User: My target is the HTH-type transcriptional regulator YceK: MNIKQQNKKQVLVPMLKALADETRLDIVRTLRDTPGELSCGDIGERMSIAKSTASYHFRTLREAGLISTRKDIRTKYVSLRRDVFDEYLPGFLDSL

My starting nanobody is: EVQLVESGGGLVQAGGSLRLSCVASGIIVEKRQLAWYRQPPGNERDWVATIYKDDLRYADSVKGRFTVSRDNAKNTLYLQMNSLEPEDTATYYCWDTKSEIWGQGTLVTVSS

The predicted pose of the binder on its target:
Amino acid sequence: MNIKQQNKKQVLVPMLKALADETRLDIVRTLRDTPGELSCGDIGERMSIAKSTASYHFRTLREAGLISTRKDIRTKYVSLRRDVFDEYLPGFLDSL
Amino acid sequence: EVQLVESGGGLVQAGGSLRLSCVASGIIVEKRQLAWYRQPPGNERDWVATIYKDDLRYADSVKGRFTVSRDNAKNTLYLQMNSLEPEDTATYYCWDTKSEIWGQGTLVTVSS
């Protein structure tokens, strides 16, 4: 059994659990409407939430494979995994 | 193992053009969400462009001057840079969004 077959069987429920939160849905909407990436601070400001609260939500989304993260010095940036939404949740981003 | 190797950087006069390449292994470029970033000397990395299927996105600073494309037969991502300006001077990286793997970078220097 290859890694892709294993991931397919184990992936959908965690994704749906990560998306079952209004704050995380709003984060996804914000990223969908942004051409590239946003810092954790930028998203916190746009959403009017504390940086630590935003980081918790980003970790949940990242662990579900819905966003990617990178660090630059002290700033964490996030970007949307459009490929994951296209593959496992087709149409979701457009209807959100 | 995902590997990304950038090439094509060099020294160019303002107004000139360069094409950067990112040769990938361990992934299929056609199926991946990939990005170009750049790091000006002494600065943080900045997002330049992203490609996924026919969805092409660019930073405002490069729109109309830079074009991202790919050659699926060669498993290679390209960045065509036209009308280069001194502020485009940076090390350019390609990035695989899924694996979060960076290439080693290729230096572009734009002289006035």
């Amino acid at each position: 059994m290859n890694i892709k077959q294993q991931n397919k069987k184990q992936v959908l429920v965690p994704m749906l659990k990560a998306l079952a939160d209004e704050t995380r849905l709003d984060i996804v909407r914000t990223l969908r409407d942004t051409p590239g990436e946003l810092s954790c601070g930028d998203i916190g400001e746009r959403m009017s939430i504390a940086k630590s609260t935003a980081s918790y939500h980003f970790r949940t989304l990242r662990e579900a494979g819905l966003i990617s993260t990178r660090k630059d010095i002290r700033t964490k940036y996030v970007s949307l995994r459009r490929d994951v939404f296209d593959e496992y949740l087709p149409g979701f981003l457009d209807s959100l | 193992e995902v590997q990304l190797v950038e090439s094509g950087g060099g020294l160019v006069q303002a107004g000139g053009s360069l094409r950067l390449s990112c040769v990938a292994s361990g992934i299929i470029v056609e199926k991946r969400q990939l990005a170009w970033y750049r790091q000006p000397p002494g600065n943080e990395r900045d997002w330049v462009a992203t490609i996924y299927k026919d969805d092409l996105r660019y930073a405002d600073s490069v729109k109309g001057r830079f074009t991202v494309s790919r050659d699926n037969a060669k498993n290679t991502l390209y960045l065509q840079m036209n009308s280069l300006e001194p502020e485009d001077t940076a090390t350019y990286y390609c990035w695989d969004t899924k694996s979060e793997i960076w290439g080693q970078g290729t230096l572009v220097t734009v002289s006035s």

How does it sit on the target?

Model: The structures and all changes in binding described here are computed, not measured. Numbering runs sequentially along each chain, without an antibody scheme.

The binder's framework residues Y37, E44, R45, W47 and W102 cover the target's P35–E37 loop and the strands around R70. In CDR1, Q33 hydrogen-bonds to the backbone of target L80, R82 and D83. CDR2 lies by target P35, R82, D83 and D86, while CDR3 meets target R62, S68, T69 and R81.

User: How does E100D in the binder alter recognition of the target?

Model: Predicted recognition worsens greatly. Binder E100 forms a salt bridge with target R62, rests against S68 and hydrogen-bonds to the T69 backbone. The variant cannot be placed reliably. Aspartate keeps the charge but is one carbon shorter, so reach probably matters.

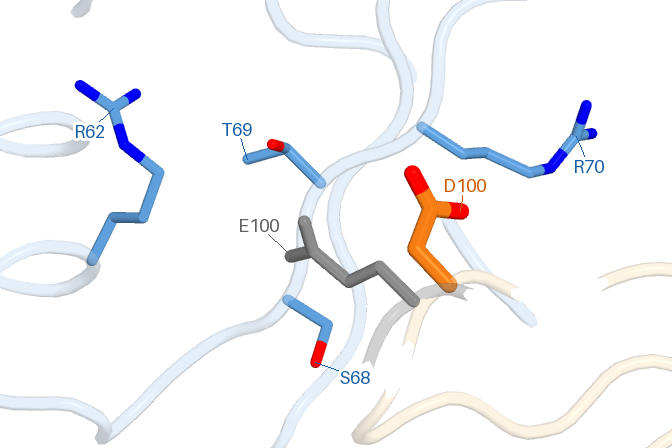
E100D beside target R62, S68, T69 and R70, with the old side chain gray, the new one orange and target residues blue. The close-ups each come from a single predicted structure, whose polar contacts are dashed; the description keeps to bonds found in a majority of the models.

User: Tell me what Q33E does to affinity.

Model: It lowers predicted affinity, and no dependable binding arrangement emerges. Glutamate has glutamine's shape but cannot donate hydrogen bonds to the target's backbone, and it would bring a negative charge near target D83. Either could explain the loss.

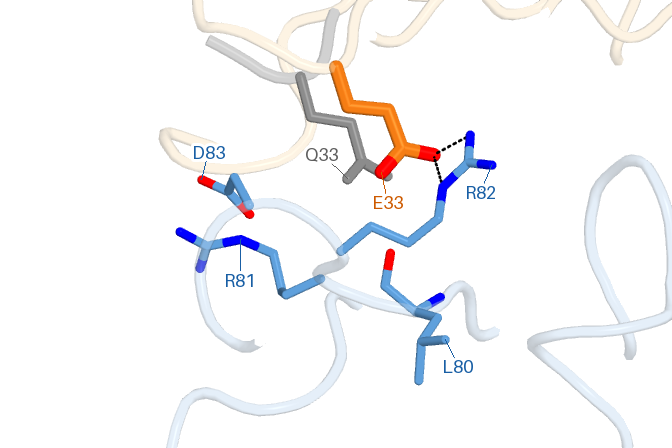
Q33E with target L80, R81, R82 and D83.

User: Would ordering R57Q give me a better binder?

Model: Yes, it is predicted to bind better. Binder R57 touches target P35 but sits near the similarly positive R82. Glutamine keeps the P35 contact and hydrogen-bonds to R82, plausibly relieving repulsion. This variant becomes the baseline for further replacements.

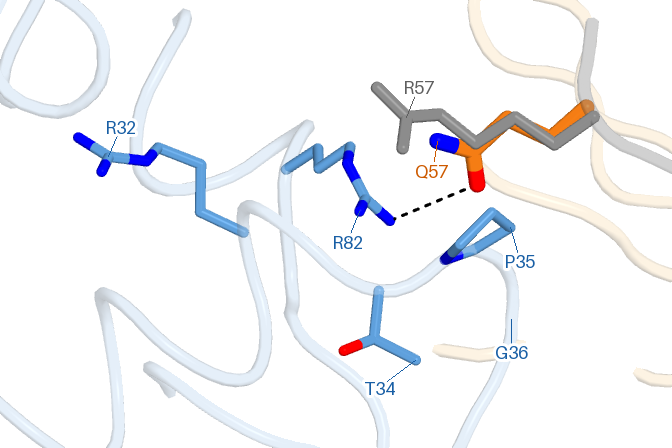
R57Q with target residues including P35, G36 and R82.

User: What happens to recognition with S99R?

Model: It is essentially unchanged in the predictions. Neither side chain makes a lasting target contact from this CDR3 position, and the baseline keeps S99.

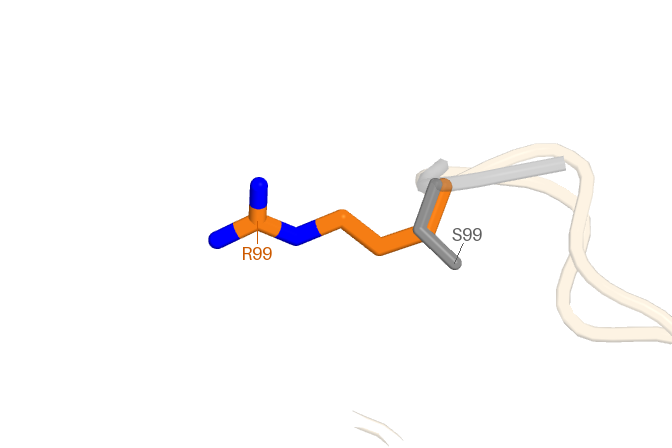
S99R, with no target residue near enough to draw.

User: What does T97Y do to affinity?

Model: It raises predicted affinity greatly. The binder's backbone hydrogen bond to target S68 remains, while the side chain trades threonine's contact with R81 for packing against S68 and S79. The broad ring probably covers those small strand residues better. Although binder Q57 loses its packing against target P35, T97Y joins R57Q in the baseline.

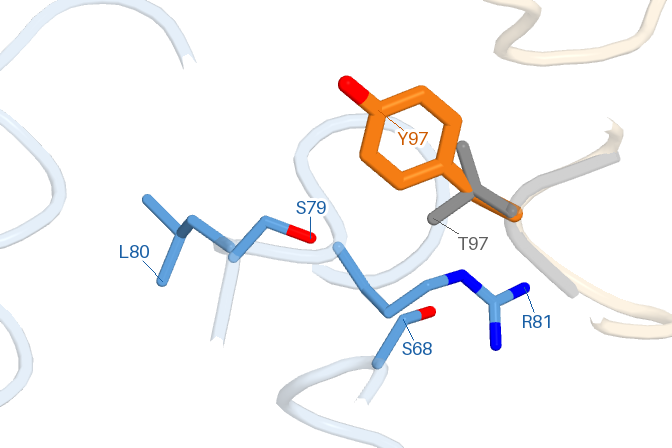
T97Y with target S68, S79, L80 and R81.

User: Would K31H be a better binder to order?

Model: No, expect an equivalent one. Neither lysine nor histidine at this CDR1 position engages the target consistently here, so K31 stays.

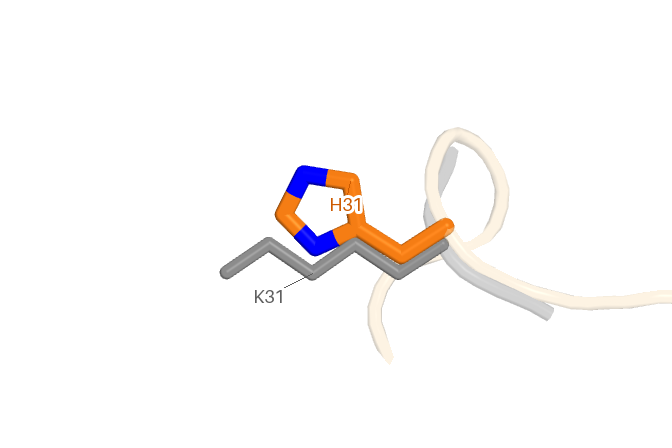
K31H, with no target residue within drawing distance.

User: How does Q57E change recognition?

Model: Predicted recognition stays about the same. In the baseline, binder Q57 only grazes target P35, G36 and R82. Glutamate adds a salt bridge to R82 without a clear benefit, suggesting that removing arginine matters more than pairing charges here. Q57 stays.

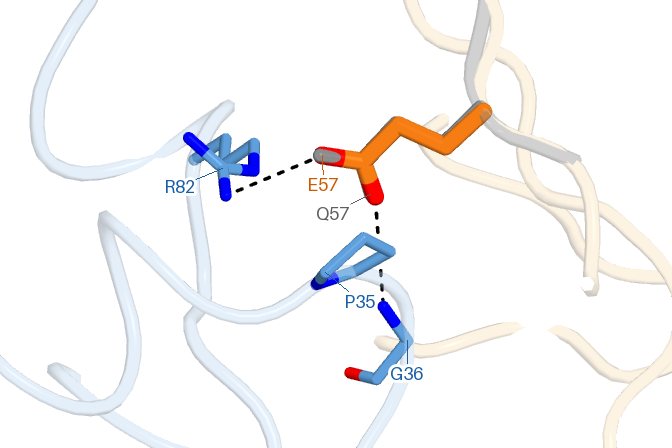
Q57E with target P35, G36 and R82.

User: Tell me how Y52H+K98F affects affinity.

Model: Computed affinity falls sharply. Binder Y52 lies against target D83 and D86 and hydrogen-bonds to D86. Histidine keeps that bond, but its packing shifts to R82 and D83. Binder F98 touches target R81 as lysine does, without the charge, and binder Q57 regains target P35. These modest changes do not explain so large a drop, and neither replacement can be blamed alone.

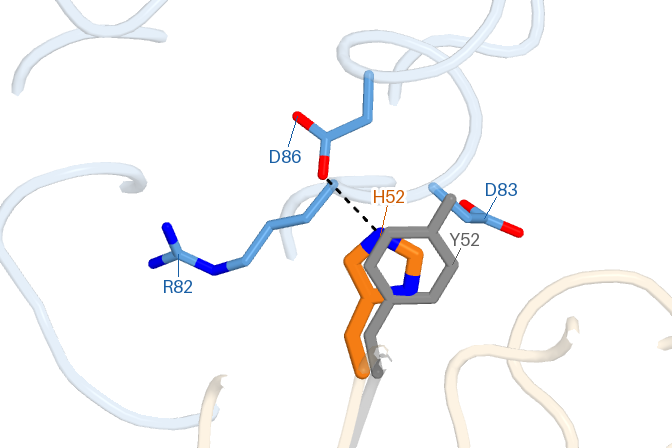
Y52H with target R82, D83 and D86.

User: Would ordering Y52L+Y97E improve on what I have?

Model: No, it is predicted to be a far worse binder. L52 touches target R82 and D83 but cannot hydrogen-bond to D86, which also loses its salt bridge with binder K53. Binder E97 keeps the backbone bond to target S68, adds hydrogen bonds to S68 and S79, and lies against S68 and R81. These gains apparently cannot make up for the lost rings and D86 bonds, though each replacement's share is unknown.

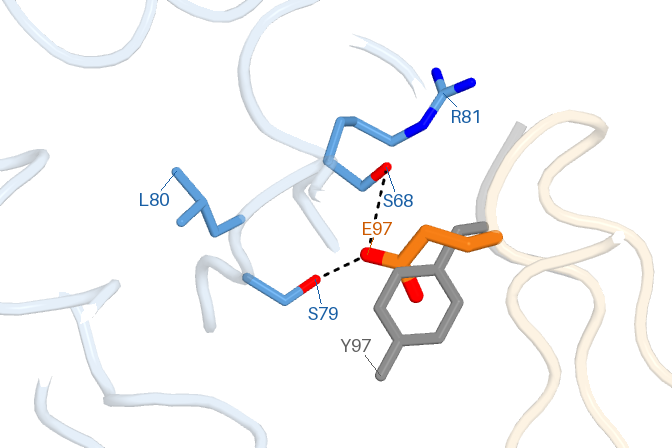
Y97E with target S68, S79, L80 and R81.

User: How does Y52L+W95L alter recognition?

Model: Modelled recognition is much worse, with no trustworthy placement on the target. In the baseline, binder Y52 bonds to target D86 and binder W95 leans on target S68. Shrinking both to leucine may remove too much contact surface, but their effects cannot be separated.

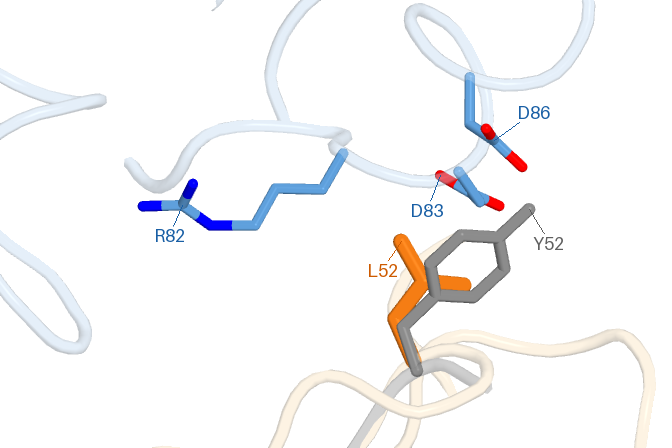
Y52L, laid onto the earlier design's pose, with target R82, D83 and D86.

User: What does K98W do to affinity?

Model: It lowers predicted affinity steeply. Where lysine touches target R81, tryptophan bonds to the backbone of target K4 and contacts K4, D83, V84, E87 and Y88. Binder Q57 regains target P35, and binder Y97 gains a backbone bond to target R81. However, Y97 loses its bond to target S68 and its packing against S79, while binder E100 loses its bond to target T69. Accommodating the bulky ring seems to loosen CDR3's hold on the strands.

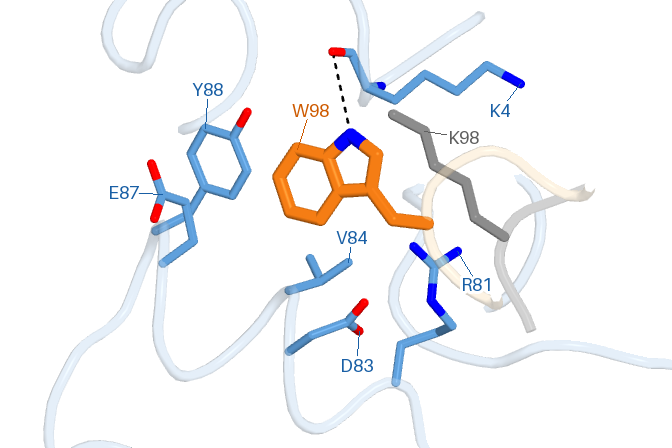
K98W with target K4, R81, D83, V84, E87 and Y88.

User: Would Y97K give me a better binder?

Model: No, a much worse one is expected. Lysine touches target S68 and R81 and hydrogen-bonds to S79 and the L80 backbone, but the ring's packing against S79 and the backbone bond to S68 disappear. Binder D55 gains a salt bridge with target R82, yet binder Q33, R45 and W47 lose contacts with target D83, R70 and E37, respectively. Tyrosine may therefore help seat the whole interface.

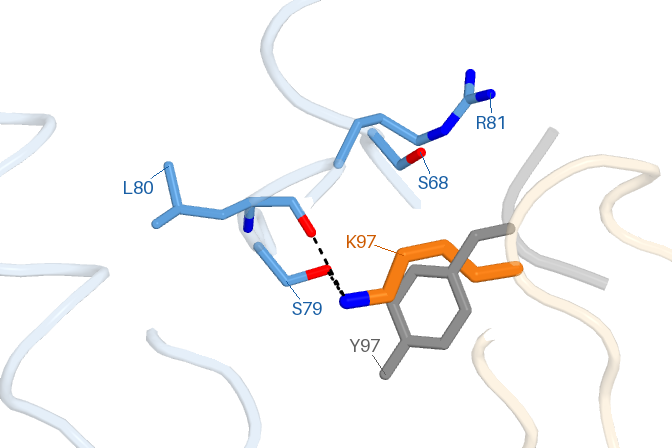
Y97K with target S68, S79, L80 and R81.

User: How does Q33S affect recognition?

Model: Predicted recognition deteriorates badly. Serine still touches target D83 but makes none of glutamine's hydrogen bonds to the backbone of L80, R82 and D83. Its hydroxyl presumably cannot reach that far.

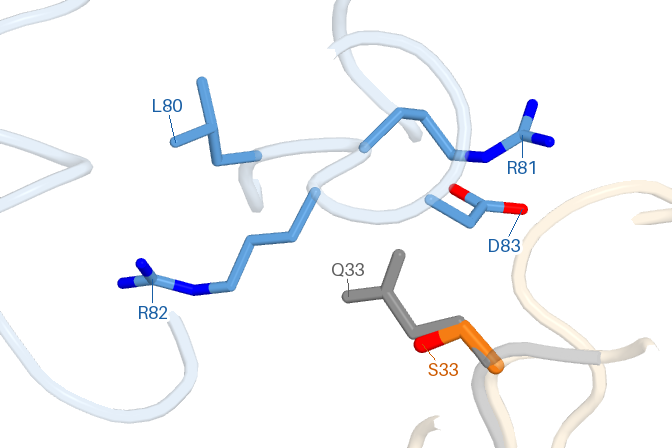
Q33S with target L80, R81, R82 and D83.

User: And what does Q33A do to affinity?

Model: Computed affinity drops heavily. Alanine keeps only the contact with target D83, and binder Y97 also slips off target S79. Together with glutamate and serine, this suggests that the position needs both length and a hydrogen-bond donor.

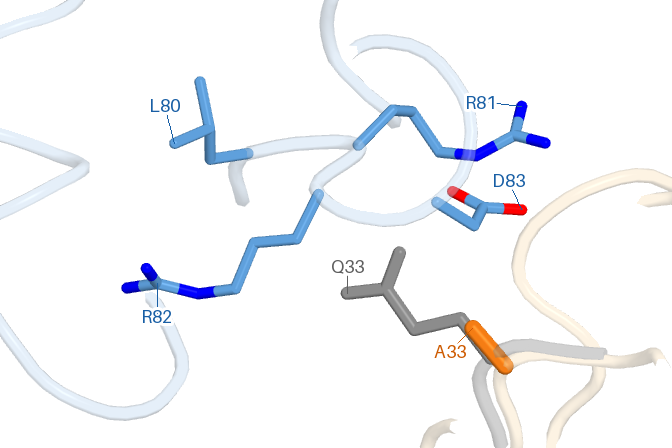
Q33A with target L80, R81, R82 and D83.

User: Would ordering Y52W+K98R give me a better binder than I have now?

Model: Yes, it is predicted to bind better, and both replacements enter the baseline. Binder W52 keeps tyrosine's packing and hydrogen bond to target D86 while extending onto R82. Binder R98 trades packing against target R81 for a backbone bond to it, forms salt bridges with D83 and E87, and touches V84. Elsewhere, binder Q33 and Y97 gain backbone bonds to target D83 and R81, respectively, and binder E100 gains a salt bridge with target R81. A larger ring that still donates a hydrogen bond and an arginine that spans neighboring carboxylates plausibly suit this acidic helix, but neither can be credited alone.

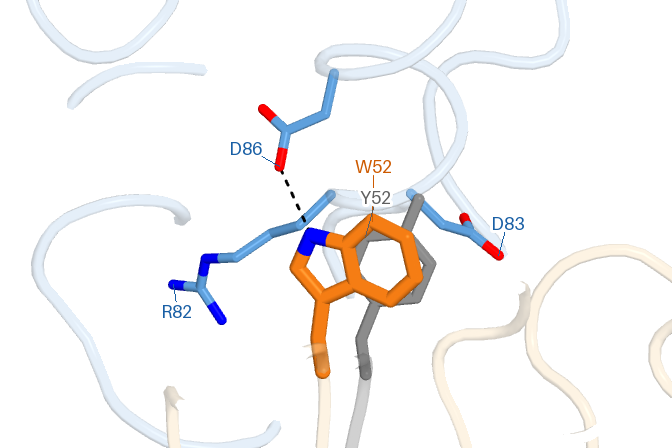
Y52W with target R82, D83 and D86.

User: How does W52K alter recognition?

Model: Predicted recognition becomes far worse, and the variant's position on the target is uncertain. Lysine might seem suited to target D83 and D86, but a flexible chain probably cannot replace tryptophan's flat surface across them and R82. The baseline keeps W52.

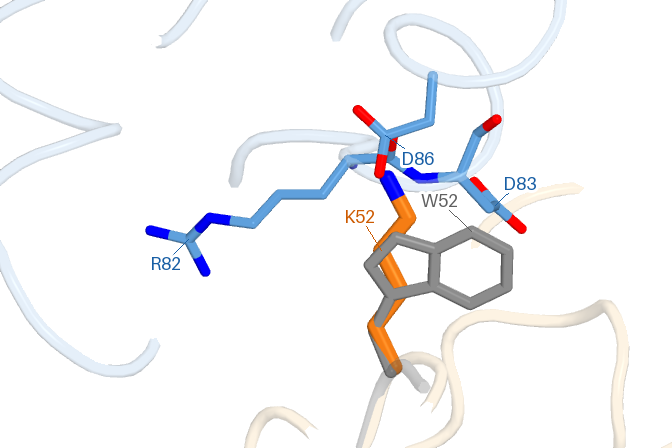
W52K, laid onto the earlier design's pose, with target R82, D83 and D86.

User: Which design comes out best, and what does this target want?

Model: The best is Y52W+R57Q+T97Y+K98R, predicted to bind far better than the start, with a confidently modelled interface.

Its sequence is: EVQLVESGGGLVQAGGSLRLSCVASGIIVEKRQLAWYRQPPGNERDWVATIWKDDLQYADSVKGRFTVSRDNAKNTLYLQMNSLEPEDTATYYCWDYRSEIWGQGTLVTVSS

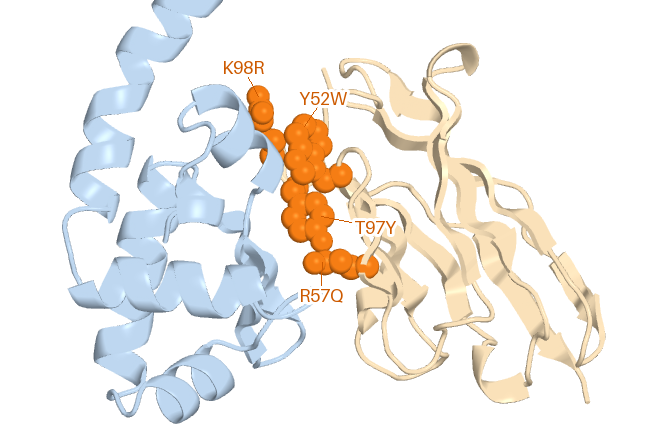
The whole final complex, with the target pale blue, the binder pale orange and side chains that differ from the start as orange spheres.

The predictions favor glutamine at binder position 33 to reach the target's backbone, glutamate at 100 to reach target R62 and T69, and tyrosine at 97 over target S68 and S79. Against the target's acidic helix, they favor binder W52 and R98 together. Binder position 57 does about equally well with glutamine or glutamate, and less well with arginine. The binder's framework contacts persist but are untested, W95 is never changed alone, and the replacements at 31 and 99 make little difference.

They disfavor shortening binder residues 33 or 100, making 33 acidic, putting lysine at 52 or 97, and placing tryptophan at 98. Above all, they favor added contacts that preserve the existing backbone hydrogen bonds and aromatic packing.